The target is an SRPBCC family protein from Ilumatobacteraceae bacterium.

Target sequence: MSASTPTPVRRGSRVEFSLSRTIDLTPDRAWEMLIDWPGHADWVPMTRIEVDPDNPDHFTAWSGVGRLALEDRMQVREIDHDSDVRRCVVDKIGPVLVGEAEFSVAAGPSGVTSIITWRENVHVPYLPRILAGIVGRVGGALFSHALRRMGSRAPQNRSS

Starting binder, the first parent: LSKRDVRRALRRAIRYAEENPDALSVTISLRDDDGDSLNLRVEADSNDTLIAILRAILAAVDSVEGDDADGLFAAFFYGEVSLAAF

A model of the two together, with the target as the first chain:
Amino acid sequence: MSASTPTPVRRGSRVEFSLSRTIDLTPDRAWEMLIDWPGHADWVPMTRIEVDPDNPDHFTAWSGVGRLALEDRMQVREIDHDSDVRRCVVDKIGPVLVGEAEFSVAAGPSGVTSIITWRENVHVPYLPRILAGIVGRVGGALFSHALRRMGSRAPQNRSS
Amino acid sequence: LSKRDVRRALRRAIRYAEENPDALSVTISLRDDDGDSLNLRVEADSNDTLIAILRAILAAVDSVEGDDADGLFAAFFYGEVSLAAF
Repeated sequence: MSASTPTPVRRGSRVEFSLSRTIDLTPDRAWEMLIDWPGHADWVPMTRIEVDPDNPDHFTAWSGVGRLALEDRMQVREIDHDSDVRRCVVDKIGPVLVGEAEFSVAAGPSGVTSIITWRENVHVPYLPRILAGIVGRVGGALFSHALRRMGSRAPQNRSS
Repeated sequence: LSKRDVRRALRRAIRYAEENPDALSVTISLRDDDGDSLNLRVEADSNDTLIAILRAILAAVDSVEGDDADGLFAAFFYGEVSLAAF
């Protein structure tokens, strides 16, 4: 693959996905981990979270190292703590990713598991092909580590 | 839903995009007997960008340890697919 130019801006590329996954956490604990924005840094490597001190529903994730960290600004649009299926909708407001993400937590087949759904629809105006390959390799390693920590238990407090 | 099945679907989508230079979107749908699922639609502003996004997703999946889809969830959890488009 050649060293291609940055992708053109034309309403952008769009990535839509949904995942449904059973995990070995109770619904209360899975929900607690998912809505604790600062706590995500404990199980998502190379990611820092800054919550707006004046608005806890506004936060920014910085993924990467030092000055190469990518900024992902987010705003909670809706949050439903009270239903049997708990649900949160987050707007991604830039500077790079614009769109929405939604996640929910429901009780799994056993009393100690949860079914997490995650749905995302984001507009991605820039994607240099060389950069995408590099980010994919680095991001994959980081997320593999994070999954082991989340799947074994909340990295905040306990181990499996 | 196995890592192998997801990788196979992504490779098939990439091959489709490579063989069809006019294609700007692909859809992947997978479901296993346990009810775990992945539905992924990628639309891009060019065929080259479509392929680049699909390859970034494949690389993220390839980096996940293990043979099941646990790492697939992690790859998508913080929007690894979306971050790869940075």

No binding has been measured here: every structure, contact and effect described is a computed prediction.

Logged L40W, D48H, A75W and F76R. Predicted affinity for the target: worsened. On binder strand 2, L40 packs on target F17, and W40 still does. D48 on helix 2 and A75 on helix 3 have no lasting contact with the target, and neither do H48 and W75. F76, also on helix 3, packs on F17; R76 lies against F17 and L19, and the modelled pose moves. A likely cost is the positive charge that F76R brings to a greasy, aromatic patch, but the four replacements are not separated. The starting binder remains the parent.

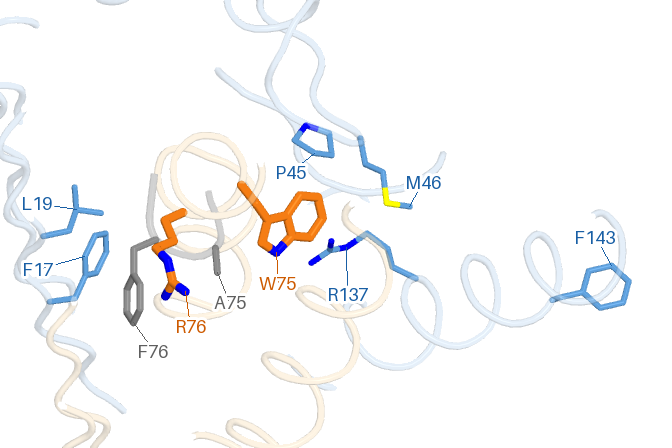
Close-up of F76R and A75W, with the old side chains gray, the new ones orange and target residues F17, L19, P45, M46, R137 and F143 blue. Only one of the repeated predictions is pictured each time, with dashes for its possible hydrogen bonds; a bond that most other predictions lack is treated as absent in the text.

Assessed A74G and E80S, both on helix 3; the binder is predicted to perform about like the parent. A74 packs on target F143, and E80 on G139 and F143. G74 and S80 make neither contact, the pose shifts, and binder Y78 no longer packs on H40. Since the prediction holds level without them, these contacts probably contribute little. The parent is unchanged.

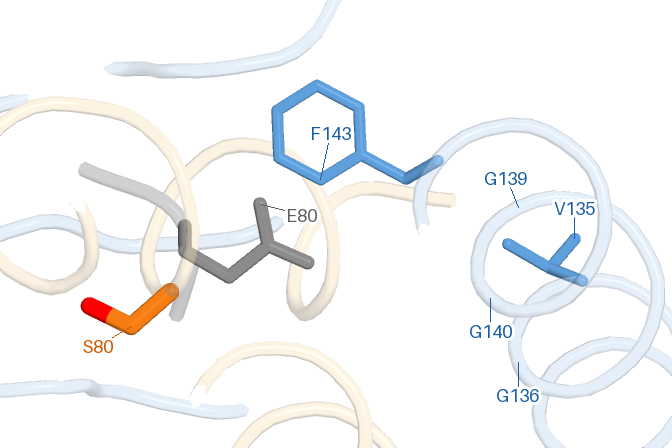
Close-up of E80S, with target residues V135, G136, G139, G140 and F143.

With N39D and I53T, the binder is predicted to hold the target more firmly. On strand 2, N39 pairs backbone to backbone with target S18 and adds a side-chain hydrogen bond to it; D39 keeps only the backbone pairing. On helix 2, I53 just grazes S13 and V15, whereas T53 packs on S13 and hydrogen-bonds to it. The pose adjusts, binder D45 gains backbone pairing with G12, and T49 comes to pack on G12. A polar threonine plausibly suits a serine neighbor better than isoleucine does, though the step does not isolate I53T from N39D. Both replacements carry forward into the new parent.

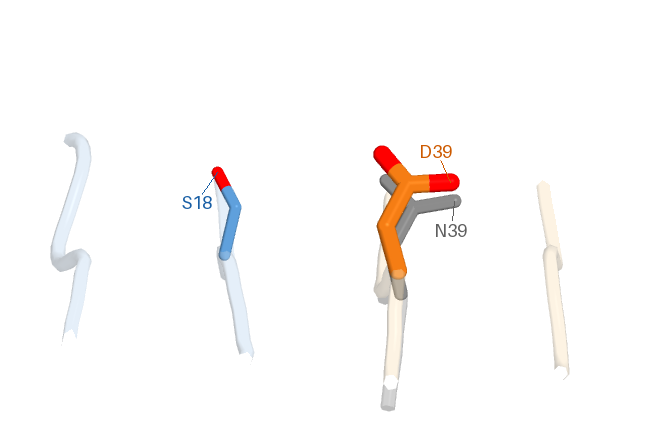
Close-up of N39D, with target residue S18.

Logged F73M and F77I, both on helix 3. Predicted affinity for the target: maintained, near enough. F73 packs on target L19, R21, I116 and L147; M73 keeps all but L147. F77 packs on L34, H40, W43 and W118, and I77 keeps only W118. In the shifted pose, binder A69 packs on R21 and F86 on L68. Both new side chains remain nonpolar, which may be why the trimmed contacts cost so little. The parent stays.

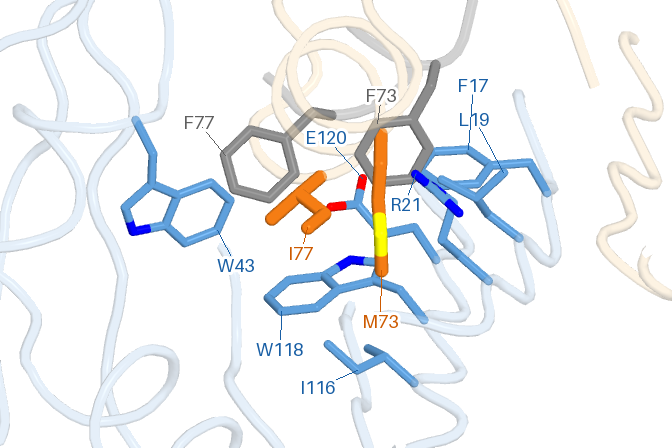
Close-up of F73M and F77I, with target residues F17, L19, R21, W43, I116, W118 and E120.

Assessed D36L and F77Y; the binder is predicted to underperform the parent. On strand 2, D36 packs on target R21, forms a salt bridge with it and hydrogen-bonds to the backbone of T22. L36 keeps only the packing. On helix 3, Y77 retains W118 but not L34, H40 or W43. Leucine cannot answer the positive charge of R21, a plausible reason for the loss, although F77Y may share in it. Neither replacement is kept.

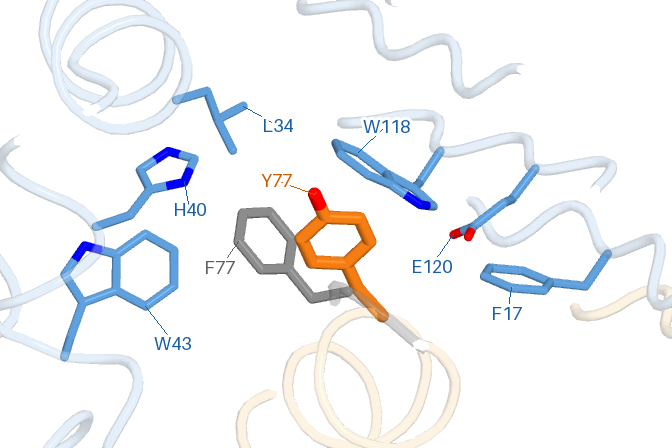
Close-up of F77Y, with target residues F17, L34, H40, W43, W118 and E120.

With R41Y and E80A, the binder is predicted to hold the target about as firmly. On strand 2, R41 pairs backbone to backbone with target E16; Y41 does the same and also packs on E16. On helix 3, residue 80 has no lasting contact in this parent, as glutamate or as alanine. The pose moves, bringing a salt bridge between binder E43 and R14 and packing of F73 on L34 and W118. None of these gains lifts the prediction, and the contacts do not show why. The parent stays.

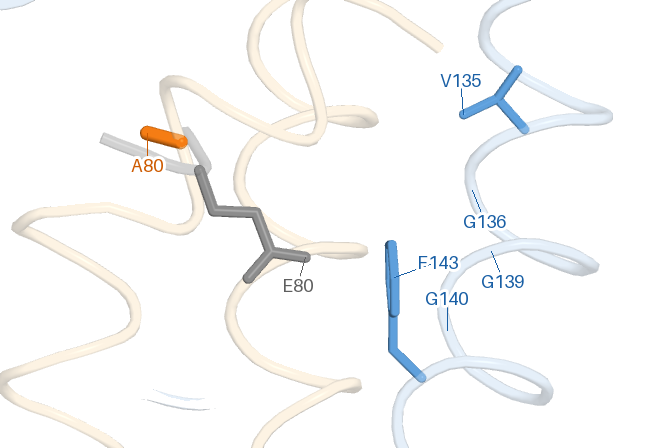
Close-up of E80A, with target residues V135, G136, G139, G140 and F143.

Logged E43N and E80Q. Predicted affinity for the target: maintained, within a small margin. E43 on strand 2 pairs through its backbone with target R14, and N43 preserves that pairing. On helix 3, Q80 finds a hydrogen bond to T47 that E80 lacks, in a somewhat different pose. The preserved backbone pairing may explain why losing the charge at 43 is tolerated. The parent is unchanged.

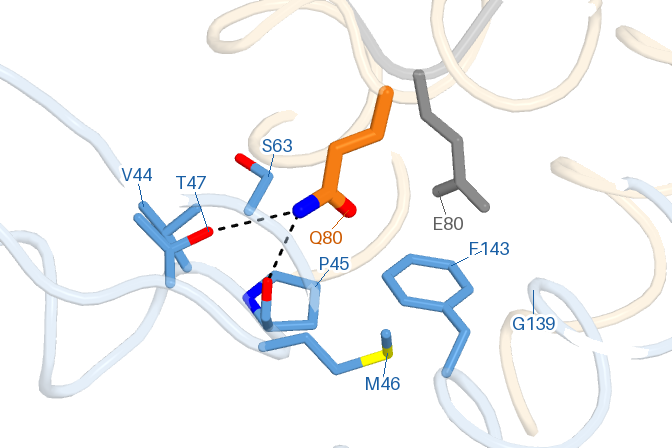
Close-up of E80Q, with target residues V44, P45, M46, T47, S63, G139 and F143.

Assessed A44L and S82G; the binder is predicted to underperform the parent by a wide margin. A44, at the end of strand 2, packs on target S13, and so does L44. S82 on helix 3 is free of the target, while G82 skims L127. The pose shifts; binder D45 loses both its hydrogen bonds to G12, T49 loses its packing there, and Y78 gains T47. The bulk of leucine may crowd this tight stretch, but S82G is not ruled out as a contributor. Both are dropped.

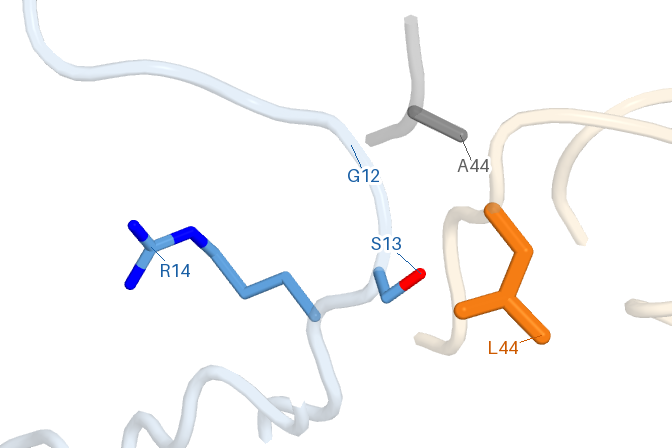
Close-up of A44L, with target residues G12, S13 and R14.

With F73Y, F77M, E80D and S82F, all on helix 3, the binder is predicted to hold the target about as firmly. Y73 keeps target L19, R21 and I116 but leaves L147; M77 keeps W43 and W118 but leaves L34 and H40. D80 and F82 only graze F143 and L97, where E80 and S82 have no steady partner. The pose changes modestly in its contacts, and the large side chains at 73 and 77 still cover much of the same surface, which may be enough. The parent stays.

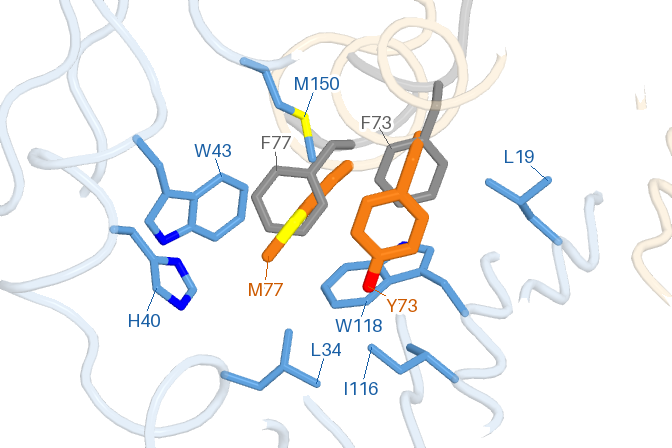
Close-up of F77M and F73Y, with target residues L19, L34, H40, W43, I116, W118 and M150.

Logged S63A, F73Y, F77I and E80L. Predicted affinity for the target: maintained, roughly. On binder helix 2, S63 packs on target R137, and A63 on F143 instead. On helix 3, Y73 keeps L19 and R21, I77 keeps W118, and L80 newly packs on F17 as the pose shifts. The extra nonpolar contact from L80 may offset those lost at 73 and 77. The parent is unchanged.

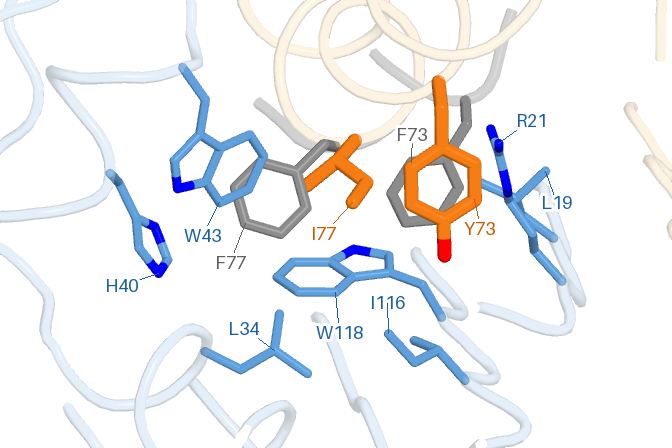
Close-up of F77I and F73Y, with target residues L19, R21, L34, H40, W43, I116 and W118.

Assessed V42T, A44M, E65R and F86Y; the binder is predicted to fall far below the parent. On strand 2, V42 packs on target V15, while T42 merely brushes R14 and V15. A44 packs on S13; M44 has only loose contact from G12 to V15. In the loops, E65 loses its faint touch on S144 and R148 as arginine, and F86, which skims A132, becomes a tyrosine packed on F143. The pose shifts, Y78 gains T47, and V81 gains L70, but D45 and T49 again lose G12. A long side chain at 44 is again a plausible cause, unproven among four replacements. None is kept.

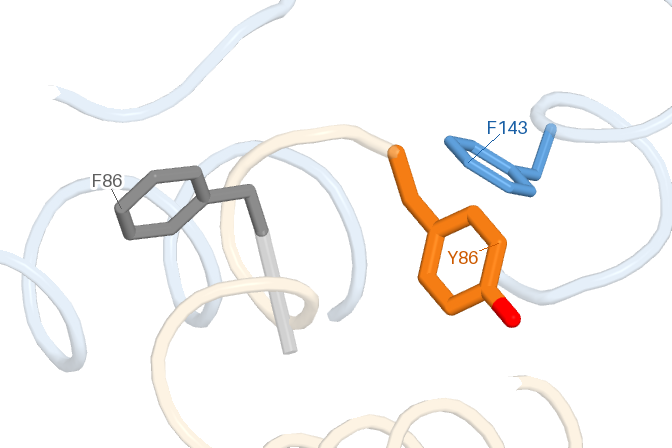
Close-up of F86Y, with the old binder laid onto the new pose and target residue F143.

With L1N, L40Y, E43L and F86H, the binder is predicted to hold the target much less firmly. L1, near the start of the chain, grazes target L19, and N1 does not. On strand 2, Y40 packs on F17 as L40 does, and L43 keeps the backbone pairing with R14 while packing on R14 and E16. H86 loses the light touch of F86 on A132. The pose moves, and R41 gains a salt bridge with E16. Leucine at 43 puts a greasy side chain between charged residues, one possible cost, but the contacts alone do not account for so large a drop. The parent stays.

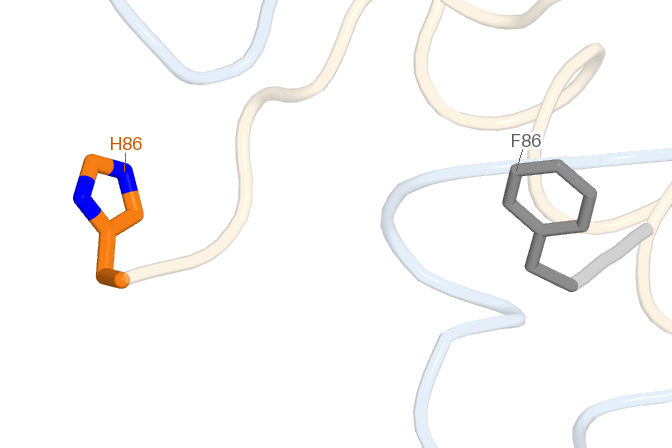
Close-up of F86H, with the old binder laid onto the new pose and no target residue near enough to be drawn.

Logged L40I, V64L, D70E and A84Q. Predicted affinity for the target: maintained, more or less. On strand 2, L40 packs on target F17, and I40 touches E16 and F17 only lightly. V64, in a loop, gives up a faint contact with G140 as leucine. On helix 3, D70 has a salt bridge with R21 that E70 lacks, and residue 84 is free of the target either way. In the new pose, F77 packs on A101 and its backbone hydrogen-bonds to K92. These gains may balance the lost salt bridge. The parent is unchanged.

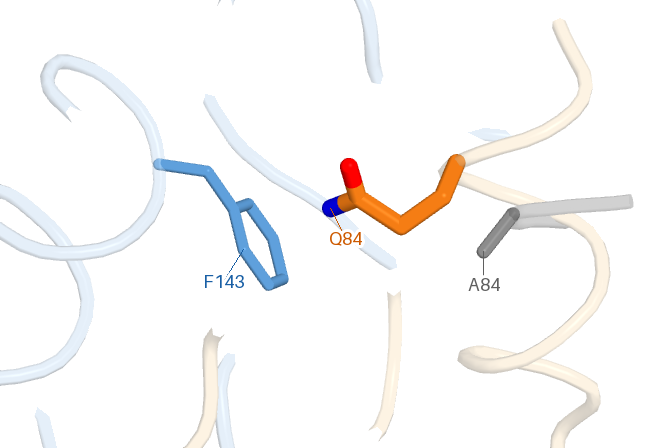
Close-up of A84Q, with the old binder laid onto the new pose and target residue F143.

Assessed D39L, G71S, A75S and E80M; the binder is predicted to perform about like the parent. On strand 2, L39 keeps the backbone pairing of D39 with target S18. On helix 3, G71 grazes S144 and S71 does not, residue 75 has no steady contact in either form, and M80 skims V124. The pose shifts, and E43 gains a salt bridge with R14. The intact pairing at 39 may be what matters there, more than its side chain. The parent stays.

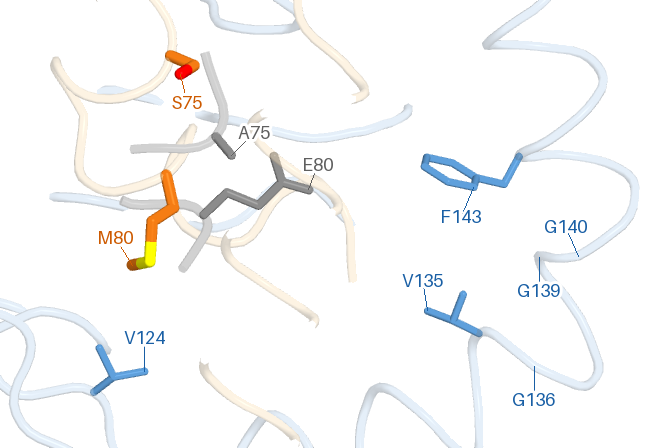
Close-up of E80M and A75S, with target residues V124, V135, G136, G139, G140 and F143.

With S37I, D45N, F73E and F86Y, the binder is predicted to hold the target less firmly. On strand 2, I37 keeps the backbone pairing of S37 with target S20. In the following loop, N45 keeps backbone pairing with G12 and packs on V9, R10 and R11, but loses the side-chain hydrogen bond of D45 to the G12 backbone. On helix 3, F73 packs on L19, R21, I116 and L147; E73 has none of these. Y86 packs on L70, where F86 had grazed A132. The pose shifts, and D36 loses T22 while L38 loses L19. A negative charge suits the nonpolar surface under residue 73 poorly, a likely but not isolated cause. None is kept.

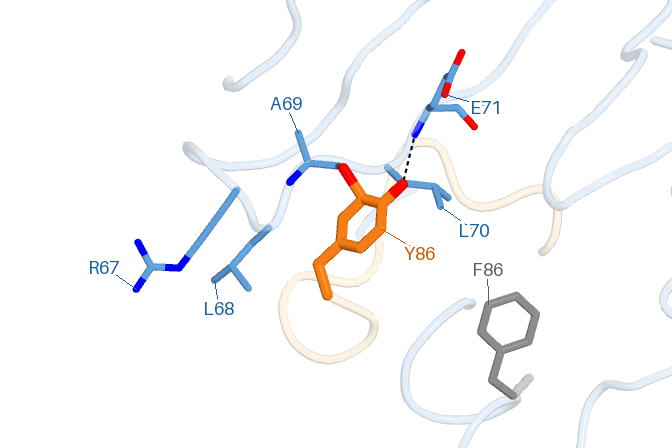
Close-up of F86Y, with the old binder laid onto the new pose and target residues R67, L68, A69, L70 and E71.

Logged A44S, S46D, S82Y and A85L. Predicted affinity for the target: improved. At the end of strand 2, S44 keeps the packing of A44 on target S13 and adds a hydrogen bond to it. In the next loop, S46 has no steady contact, whereas D46 forms a salt bridge with R11. Residues 82 and 85 on helix 3 stay clear of the target before and after. Elsewhere, A52 comes to pack on Y126 and F73 on W118. Opposite charges at D46 and R11 offer a plausible reason, with S44 perhaps helping; the step cannot divide the credit. All four replacements join N39D and I53T in the new parent.

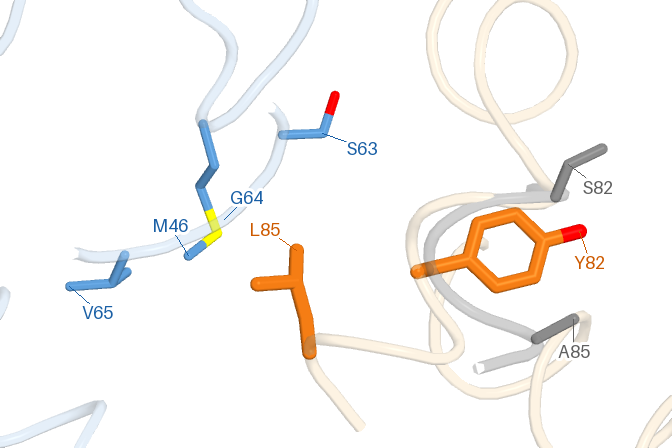
Close-up of A85L and S82Y, with the old binder laid onto the new pose and target residues M46, S63, G64 and V65.

Assessed L38K and F86L; the binder is predicted to underperform the parent. On strand 2, L38 packs on target L19, while K38 only brushes S18. F86 near the chain end skims V135, and L86 loses even that. The pose shifts: R41 packs on E16, E43 comes near the like charge of E16, and Y78 loses M74. Swapping a nonpolar side chain for a charged one opposite L19 is a likely cost, though F86L is not excluded. Both are dropped.

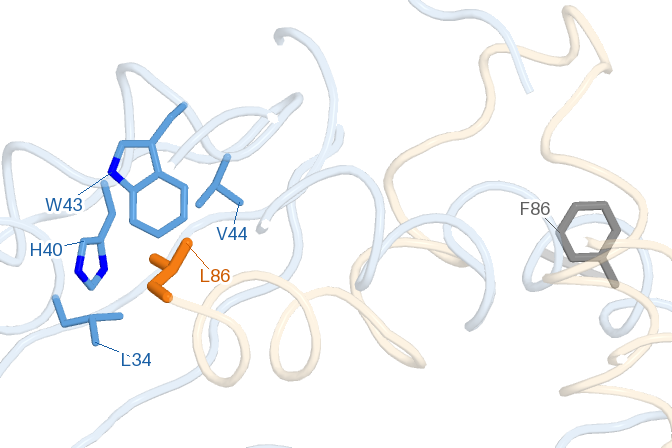
Close-up of F86L, with the old binder laid onto the new pose and target residues L34, H40, W43 and V44.

With L38I, D39N, R41E and I57G, the binder is predicted to hold the target less firmly. On strand 2, I38 has only light contact with target S18 and L19, where L38 packs on L19. N39 keeps the backbone pairing with S18 and regains a side-chain hydrogen bond. E41 keeps the pairing with E16 and gains a salt bridge with R14, but sets its negative charge close to that of E16. I57 on helix 2 has no steady contact, nor has G57, and A52 loses Y126. Repulsion between E41 and E16 may contribute, but four replacements are mixed here. The parent stands.

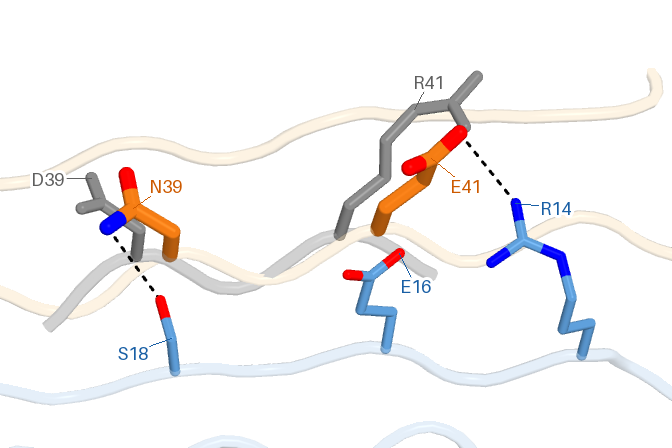
Close-up of R41E and D39N, with target residues R14, E16 and S18.

The best design overall is therefore the starting binder with N39D, I53T, A44S, S46D, S82Y and A85L, predicted to bind far better than the start.

Final binder: LSKRDVRRALRRAIRYAEENPDALSVTISLRDDDGDSLDLRVESDDNDTLIATLRAILAAVDSVEGDDADGLFAAFFYGEVYLALF

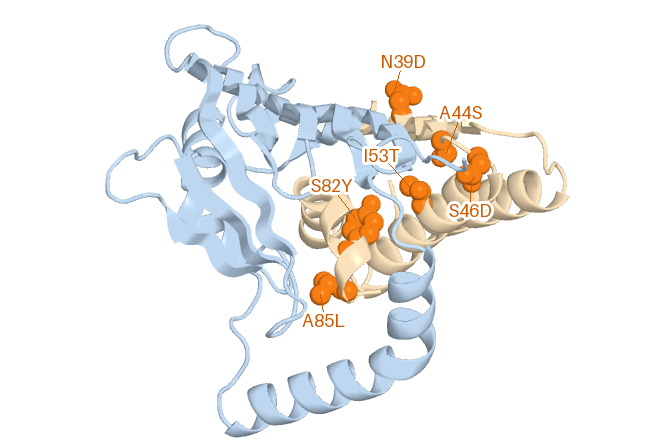
The whole final complex, with the target pale blue, the binder pale orange and the side chains that differ from the start shown as orange spheres.

What this target wants, as far as the predictions go, is a binder strand laid along its own strand from G12 to T22, with a helix covering the nonpolar surface beside it. Binder residues 37, 39, 41 and 43 supply backbone pairing, and their side chains are fairly free: leucine at 39, tyrosine at 41 and asparagine at 43 all come through in steps that stay level. A glutamate at 41, near target E16, is better avoided, with the doubt that it was tried only in company.

Between them, the predictions favor leucine at 38 against L19, and a modest aliphatic side chain at 40 against F17; isoleucine at 40 holds level, while tryptophan and tyrosine appear only in weaker combinations. An acid at 36 suits R21 and the T22 backbone. Near G12 and S13, small or polar side chains look best: serine at 44 and threonine at 53 belong to improving steps, while leucine and methionine at 44 both accompany large losses. Aspartate at 46 offers R11 an opposite charge, and aspartate at 45 holds the G12 backbone.

On helix 3, positions 73 and 77 want large, mostly nonpolar side chains facing L19, I116 and W118. Phenylalanine, methionine and tyrosine are all tolerated at 73, as are isoleucine and methionine at 77, but glutamate at 73 and arginine at 76 occur in losing steps. Position 80 accepts almost anything, so effort there is expected to return little. The gains at 82 and 85 remain unexplained, because neither residue touches the target.